Client: My target is an HTH MarR-type domain-containing protein from Actinomycetes: MHMQVRGSSGAAAPVSSAWAAVAAFASAVDAELDRWLADRYRIGLTDCRALAALSRSADKELRVSELAQQVGLTQSSATRLVSRLEAKKLVRRDVCTDDGRGVYAVLTAQGEALLGDLRTPYEERVRDLLSAAGARFPELDLPRLAGALGTVGALLAD

My starting design is a 63-residue minibinder: MSKLEELAEEIVYLIVYDPDEEELKKLVREFKKELKEEDDEEVKEFAKSFKRELRNLASYFSQ

Predicted structure:
Amino acid sequence: MHMQVRGSSGAAAPVSSAWAAVAAFASAVDAELDRWLADRYRIGLTDCRALAALSRSADKELRVSELAQQVGLTQSSATRLVSRLEAKKLVRRDVCTDDGRGVYAVLTAQGEALLGDLRTPYEERVRDLLSAAGARFPELDLPRLAGALGTVGALLAD
Amino acid sequence: MSKLEELAEEIVYLIVYDPDEEELKKLVREFKKELKEEDDEEVKEFAKSFKRELRNLASYFSQ
């Protein structure tokens, strides 16, 4: 995960040195989860997040443009992601003939089953990675971050 | 610096150094409100990215 916030002096500047450390930590966890998911489930982390976003939707579907926004991809990258997941039968497309904006990604029963299968192992892997993180990132107060991020996460769920 | 950028910096500071649950809630709610009203596309993209990255990070701690 990478974040830049503009500073008062002009060009893009980091939010703070402390946030840079948090961002490095998040990137490390992301990379380990991406590798683990690829090895065990043949999907990447962004793939997993896309499937989860579809699962949370009321009809298990989202416009591809909205999916792109939710997972932080360009439109073209989201289109490629949807194609990859469709080839694996985890997602299908619904296409309106005269409207490119009407392209939907729809979670399949197989996609739902994969999310169910990975839920507990994924949560366990995250806990293991966080437990190991203190040695690699000794400048971070992980208990304090957990408290603060628990507060923030609930408000950002929508 | 935009209001959204100022709020993001304050939120980050509290998360890292001085978490205060009620102040964090206040700032995050204000951030979401300001994002809905923001017209500058560059500032909106920054704010959406910040929100998404923060949500993803928070998900690692809410299990």
């Amino acid at each position: 995960m990478h974040m830049q916030v503009r500073g008062s002096s002009g060009a893009a500047a980091p939010v703070s040195s402390a946030w840079a450390a948090v961002a490095a930590f998040a990137s490390a966890v992301d990379a380990e989860l991406d590798r683990w998911l690829a090895d065990r489930y043949r999907i990447g982390l962004t793939d997993c997040r896309a499937l989860a976003a579809l699962s949370r939707s009321a009809d298990k579907e989202l416009r591809v443009s909205e999916l792109a926004q939710q997972v932080g991809l360009t439109q073209s990258s989201a289109t490629r992601l949807v194609s990859r997941l469709e080839a694996k039968k985890l997602v299908r497309r619904d296409v309106c003939t005269d409207d490119g904006r009407g392209v939907y990604a729809v979670l399949t029963a197989q996609g739902e089953a994969l999310l169910g299968d990975l839920r507990t192992p994924y949560e366990e892997r995250v806990r293991d990675l966080l437990s190991a993180a203190g040695a690699r990132f000794p400048e971070l107060d992980l208990p304090r971050l957990a408290g603060a991020l628990g507060t923030v996460g609930a408000l950002l769920a929508d | 610096m935009s209001k959204l950028e100022e709020l993001a910096e304050e939120i980050v500071y509290l998360i890292v150094y001085d978490p205060d649950e009620e102040e964090l809630k206040k700032l995050v709610r204000e951030f979401k409100k300001e994002l809905k009203e923001e017209d500058d596309e560059e500032v909106k993209e920054f704010a959406k990215s910040f929100k998404r990255e923060l949500r993803n990070l928070a998900s690692y701690f809410s299990q």

How does it sit?

Consultant: Every structure and outcome here is a computed prediction, not a laboratory measurement. The binder has three helices. On helix 3, L57, Y60 and F61 meet a hydrophobic surface including target F25, V29, L130 and L149, and Y60 hydrogen bonds to target D30 and R49. Helix 1 rests against target V15, A18 and W19, and helix 2 lies along target T151 and L155. This design is our template until a mutant betters it.

Client: Where does E21->D/R52->L land relative to the template?

Consultant: On par in the prediction, so the template stays. On helix 2, D21 gains a hydrogen bond to target T151. On helix 3, leucine keeps contact with target V71 but cannot make arginine's hydrogen bond to the target Q69 backbone. Gains and losses may cancel.

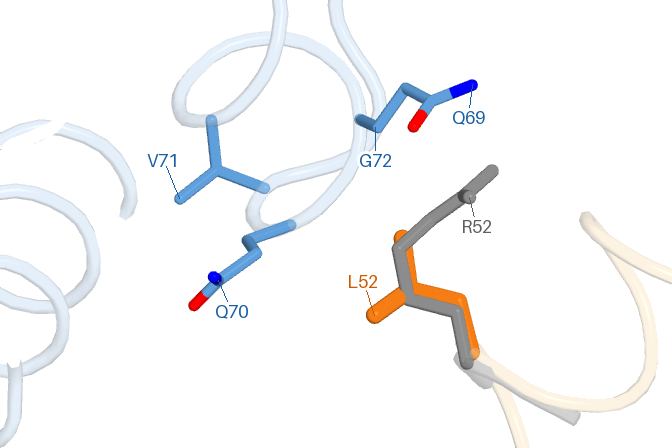
R52->L, with the old side chain in gray, the new one in orange, and target Q69, Q70, V71 and G72 in blue. In every panel, a dashed line is a polar contact in that particular model; the text follows the consensus of the predictions, so the two can differ.

Client: True or false: Y17->F/K48->R strengthens predicted binding.

Consultant: False; it is essentially unchanged, and neither mutation is kept. F17 on helix 1 adds contact with target P14 and V15, and R48 on helix 3 settles against target Q69. These extra contacts apparently count for little.

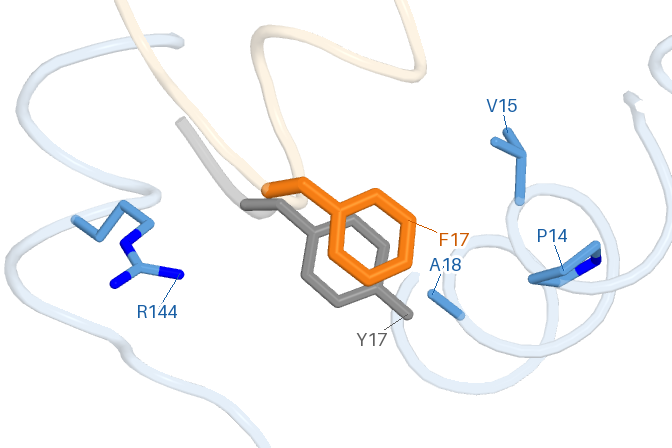
Y17->F beside target P14, V15, A18 and R144.

Client: Does V12->I/K48->Q/E53->K/Q63->N favour binding or disfavour it?

Consultant: Neither, the prediction suggests, so the template stands. I12 covers target V15 and W19 as valine does. Positions 53 and 63 give up packing against target M1 and E123, respectively, which seems dispensable, and position 48 still only grazes the target.

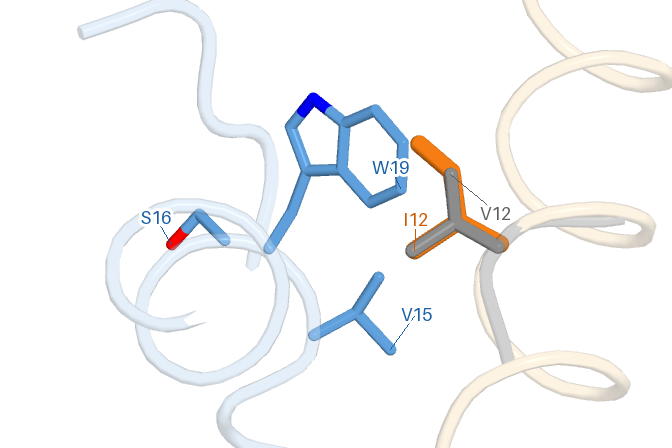
V12->I beside target V15, S16 and W19.

Client: Is V28->Q/R29->H predicted to bind less well than the template?

Consultant: Yes, less well. Both original helix 2 residues lean on target L155. Q28 keeps that contact and adds hydrogen bonds to the target backbone, but H29 disengages, and binder V16 and K32 each lose a hydrogen bond. The new polar contacts may not repay those losses.

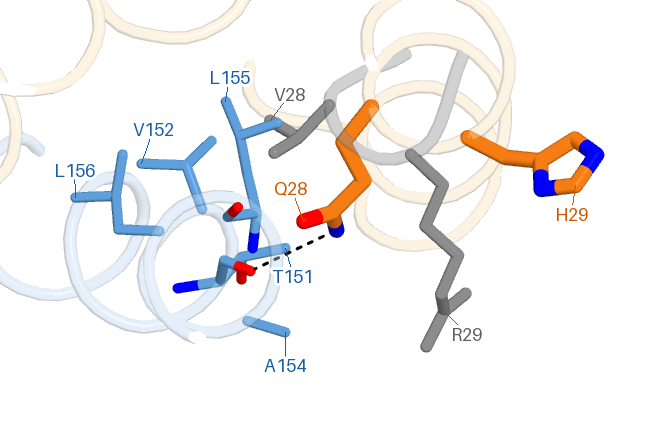
V28->Q/R29->H near target T151, V152 and L155.

Client: Where does V16->I/L54->F/N56->Y/F61->R land?

Consultant: Far below the template, with no reliable predicted placement. In the template, F61 nestles among target F25, L130, A146 and L149, a poor setting for a charged arginine. That is a plausible cause, though larger rings at binder 54 and 56 could also crowd the interface.

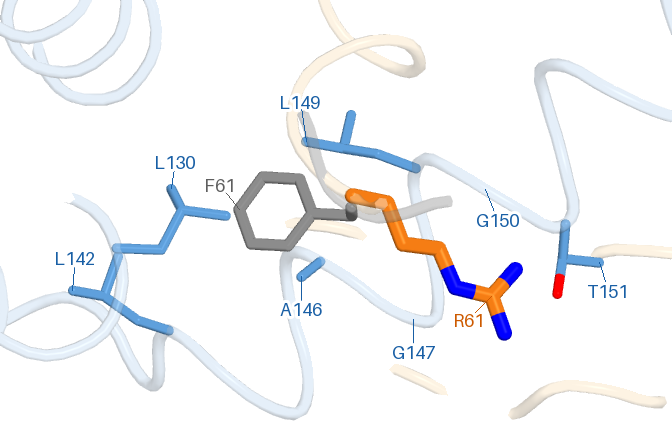
F61->R among target L130, A146 and L149.

Client: True or false: A58->L/F61->L strengthens binding.

Consultant: False; predicted binding gets much weaker. L61 trades target L149 for L145, the bulkier L58 reaches target G150, and binder L54 leaves target W19 and V152. Both mutations are hydrophobic, so shape seems to matter along helix 3, though their effects cannot be separated.

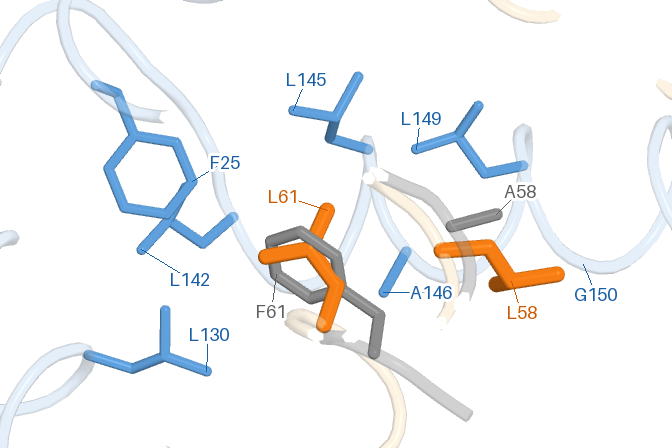
A58->L/F61->L among target F25, L130, L145, L149 and G150.

Client: Does L54->M/F61->K favour binding or disfavour it?

Consultant: It strongly disfavours it in the prediction, which finds no dependable arrangement. Methionine replaces the leucine lying against target W19 and V152, while lysine replaces the ring in the nonpolar pocket by target F25. Burying that charge is the likelier problem.

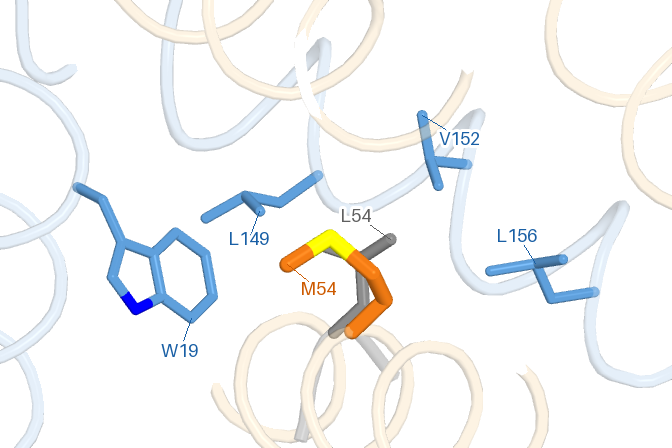
L54->M near target W19, L149, V152 and L156.

Client: Does K48->Q/F50->V/L57->V/Y60->Q bind less well than the template?

Consultant: Yes, far less well by prediction, and its placement is uncertain. Valine shortens the side chain that reaches target F25, A26 and L149 from position 57. Glutamine at 60 removes the ring covering target V29, L33 and V126. Helix 3 probably loses too much nonpolar surface.

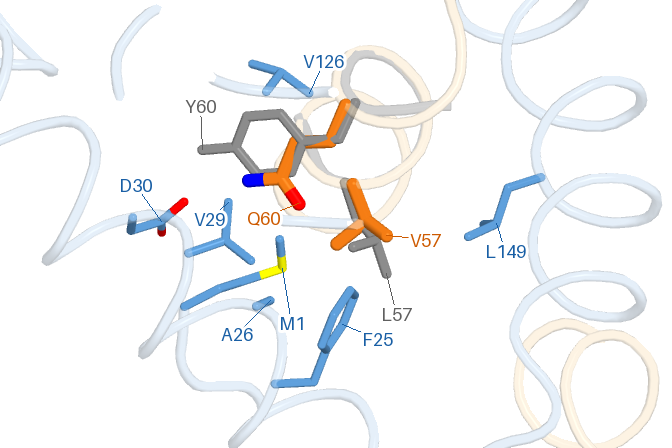
L57->V/Y60->Q laid onto the template's pose, near target F25, A26, V29 and D30.

Client: Where does E9->L/N56->M/L57->M/F61->Y land?

Consultant: Far below the template, without a trustworthy modelled complex. Tyrosine keeps the ring at 61 but would bring a hydroxyl into the nonpolar patch around target L130. That may be costly, although the mutant also alters the residues facing target R49 and A26.

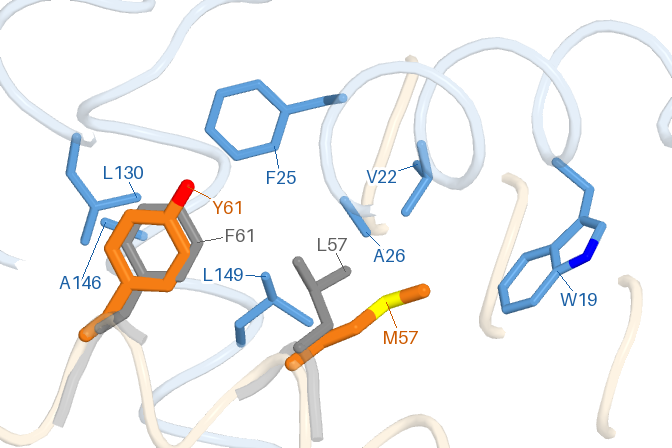
L57->M/F61->Y near target F25, A26, L130 and L149.

Client: True or false: V12->Y/Y60->E strengthens binding.

Consultant: False; predicted binding is much weaker, and no clear docking emerges. Glutamate at 60 would lose the ring's packing and put a negative charge near target D30, despite target R49 being close. Tyrosine at 12 may also be too bulky beside target W19.

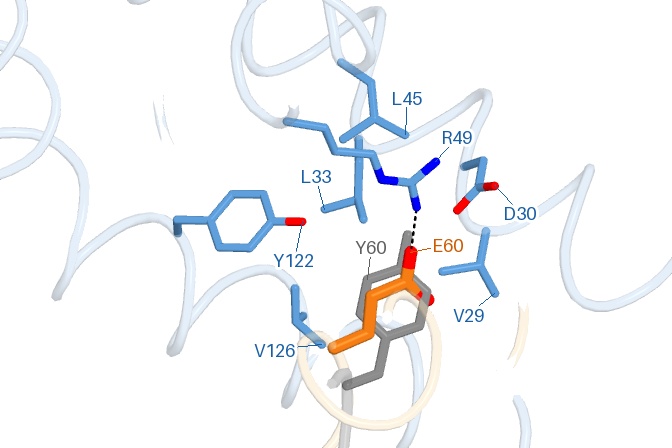
Y60->E among target V29, D30, L33 and R49.

Client: Does R29->F/R52->E favour binding or disfavour it?

Consultant: It disfavours predicted binding. F29 fails to keep arginine's contact with target L155. E52 loses the hydrogen bond to the target Q69 backbone and only brushes target Q70 and V71. Arginine's reach may be useful at either site.

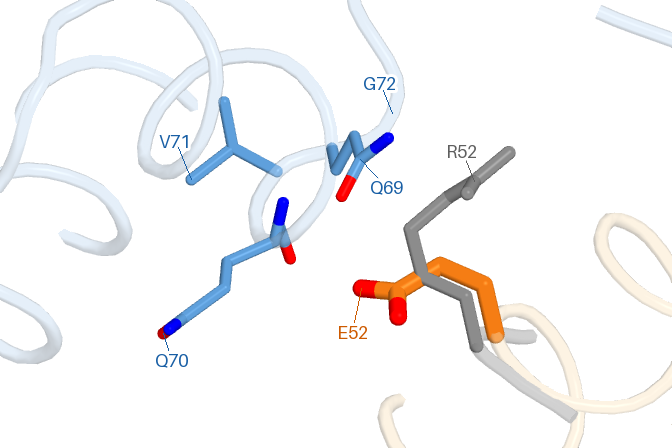
R52->E beside target Q69, Q70, V71 and G72.

Client: Does L27->A/E53->F bind less well than the template?

Consultant: No, it is predicted to bind better, and it becomes the template. On helix 3, E53 touches only target M1, whereas F53 lies against target W19 and A26. An aromatic ring suits that nonpolar surface and probably explains the gain. Position 27 on helix 2 has no lasting target contact either way, but an indirect contribution remains possible.

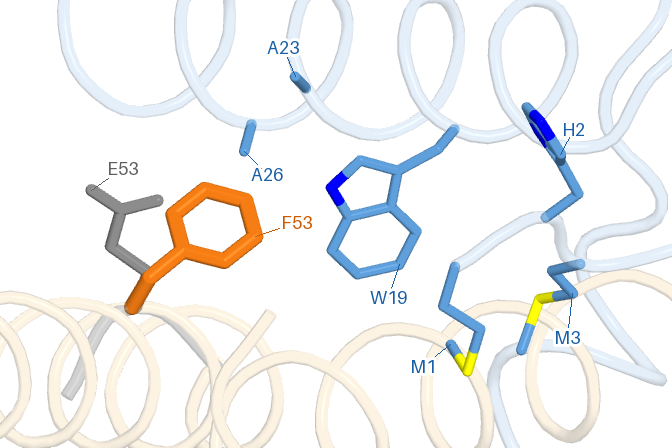
E53->F with target M1, W19, A23 and A26.

Client: Where does M1->L/E9->V/Y17->W/K32->W land relative to this template?

Consultant: Far below it in the prediction. W32 still touches target L156 but loses lysine's salt bridge to target D158 and hydrogen bond to the target L155 backbone. On helix 1, W17 meets target A18 instead of V15, and V9 leaves target M3. The two large rings may fit poorly.

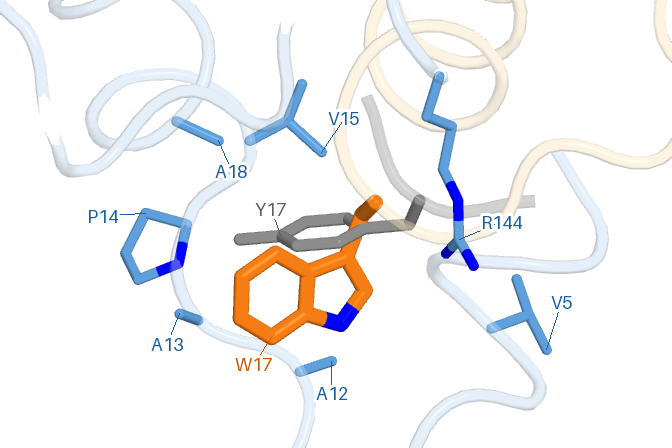
Y17->W near target P14, V15, A18 and R144.

Client: True or false: V12->K/Y17->I/K32->L/A58->S strengthens binding.

Consultant: True, predicted binding improves, and all four mutations join the template. They keep their predecessors' packing partners: target W19, V15, L156 and L149, respectively. Lysine's long hydrocarbon stem can lie against a tryptophan ring. L32 gives up the salt bridge to target D158, so that bond appears dispensable. The contacts do not explain the gain.

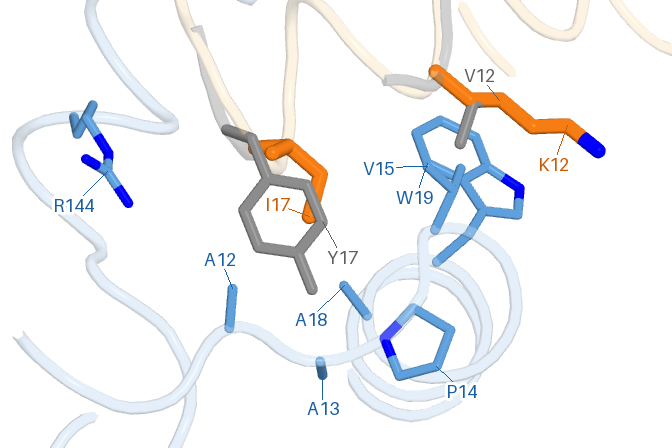
V12->K/Y17->I near target V15, A18 and W19.

Client: Does I17->L/F61->I favour binding or disfavour it?

Consultant: It strongly disfavours predicted binding. I61 keeps target F25 and A146 and picks up L145, but loses target L130 and L149, while L17 loosens from target V15. A small branched side chain probably cannot span the pocket as phenylalanine does, though position 17 may share the blame.

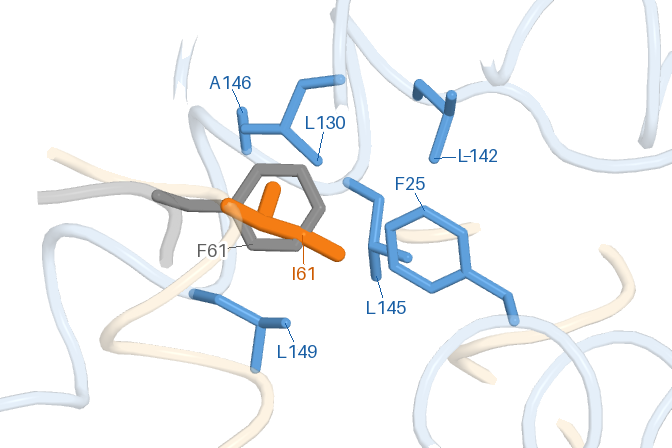
F61->I among target F25, L130, L145, A146 and L149.

Client: Does V28->F/F53->V bind less well than the template?

Consultant: Yes, far less well in the prediction, and the binder shifts. F28 spreads across target V152, L155 and L156, while V53 loses target A26. Binder K12 and I15 both leave target W19. Adding bulk on helix 2 while removing it on helix 3 may tilt the bundle.

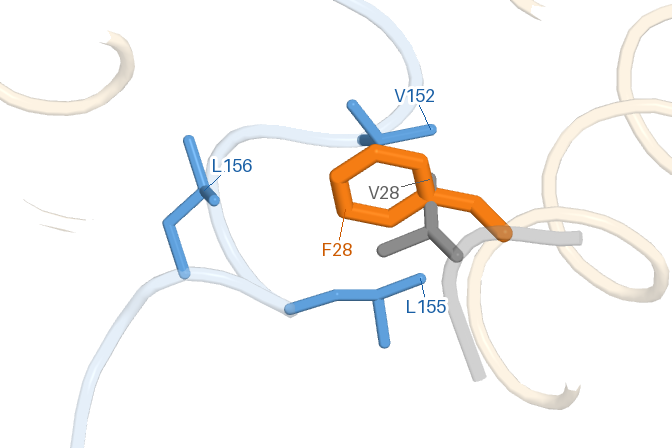
V28->F near target V152, L155 and L156, with the old binder laid onto the new pose.

Client: Where does Y13->H/E21->Q/R29->E/L57->D land?

Consultant: Below the template, as modelled. H13 and E29 keep their contacts, and Q21 gains a hydrogen bond to target T151. But D57 merely skims target F25, A26 and L149, where leucine fits closely. A short, charged side chain on that nonpolar surface is the likely cost.

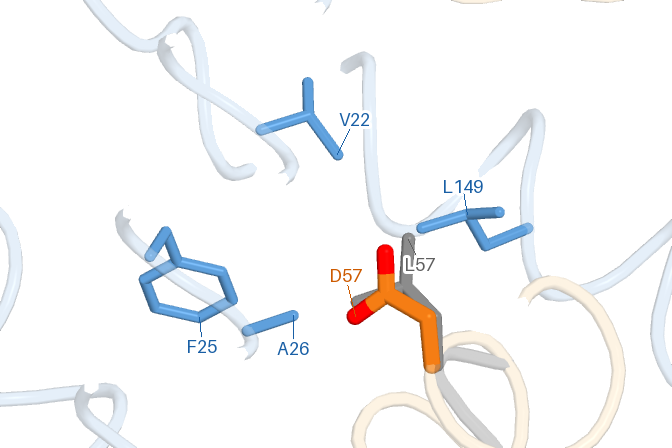
L57->D near target V22, F25, A26 and L149.

Client: True or false: I15->A/P19->A/E21->L/V28->T strengthens binding.

Consultant: False; predicted binding gets much weaker. A15 hardly reaches target W19 and A148, which isoleucine covers, and the loop residue A19 loses proline's contact with target R144. L21 adds little, and T28 still meets target L155. Thinner packing from helix 1 and its loop probably contributes.

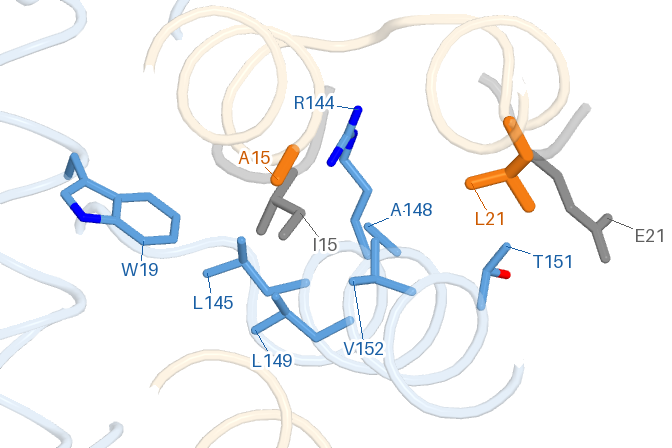
I15->A/E21->L near target W19, L145, A148 and T151.

Client: Does K12->Q/I15->Q/K25->Y/Y60->F favour binding or disfavour it?

Consultant: It strongly disfavours it, with no convincing predicted placement. Phenylalanine at 60 lacks the hydroxyl for hydrogen bonding to target D30 and R49, and Q15 would put a polar group by target W19 and A148. Either could matter, as could the changes at 12 and 25.

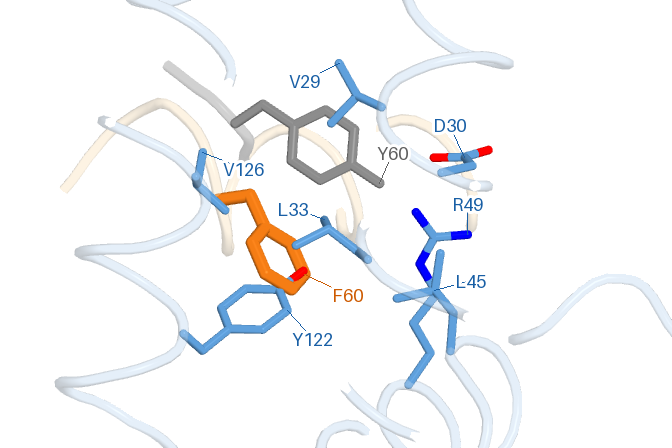
Y60->F laid onto the template's pose, among target V29, D30, L33 and R49.

Client: Which design comes out best overall?

Consultant: The template carrying V12->K/Y17->I/L27->A/K32->L/E53->F/A58->S. It is predicted to bind far better than the starting design, with a confidently modelled interface.

Its sequence is: MSKLEELAEEIKYLIVIDPDEEELKKAVREFLKELKEEDDEEVKEFAKSFKRFLRNLSSYFSQ

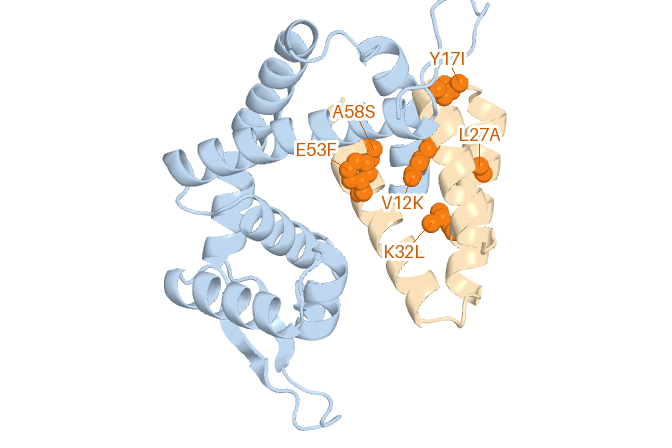
The whole final complex, with the target in pale blue, the binder in pale orange and side chains that differ from the start as orange spheres.

Client: So what does this target want from a binder?

Consultant: The predictions favour a closely fitted hydrophobic face on helix 3. That means phenylalanine at 53 against target W19 and A26, leucines at 54 and 57, and phenylalanine at 61 between target F25, L130 and L149. At 60 they favour tyrosine, which both packs and hydrogen bonds to target D30 and R49.

Around that core, they favour isoleucine at 15 against target W19 and A148, and a compact nonpolar residue at 28 against target L155. Binder positions 12, 17 and 48 accept several side chains, and 32 can do without its salt bridge.

Avoid charge at 57, 60 or 61, shrinking the core side chains, and extra bulk at 28 or 58. Every mutant that replaces Y60 or F61 is predicted to fare far worse, even with a similar residue. Since the mutations always come in groups, each of these preferences is an inference, best supported at those two positions.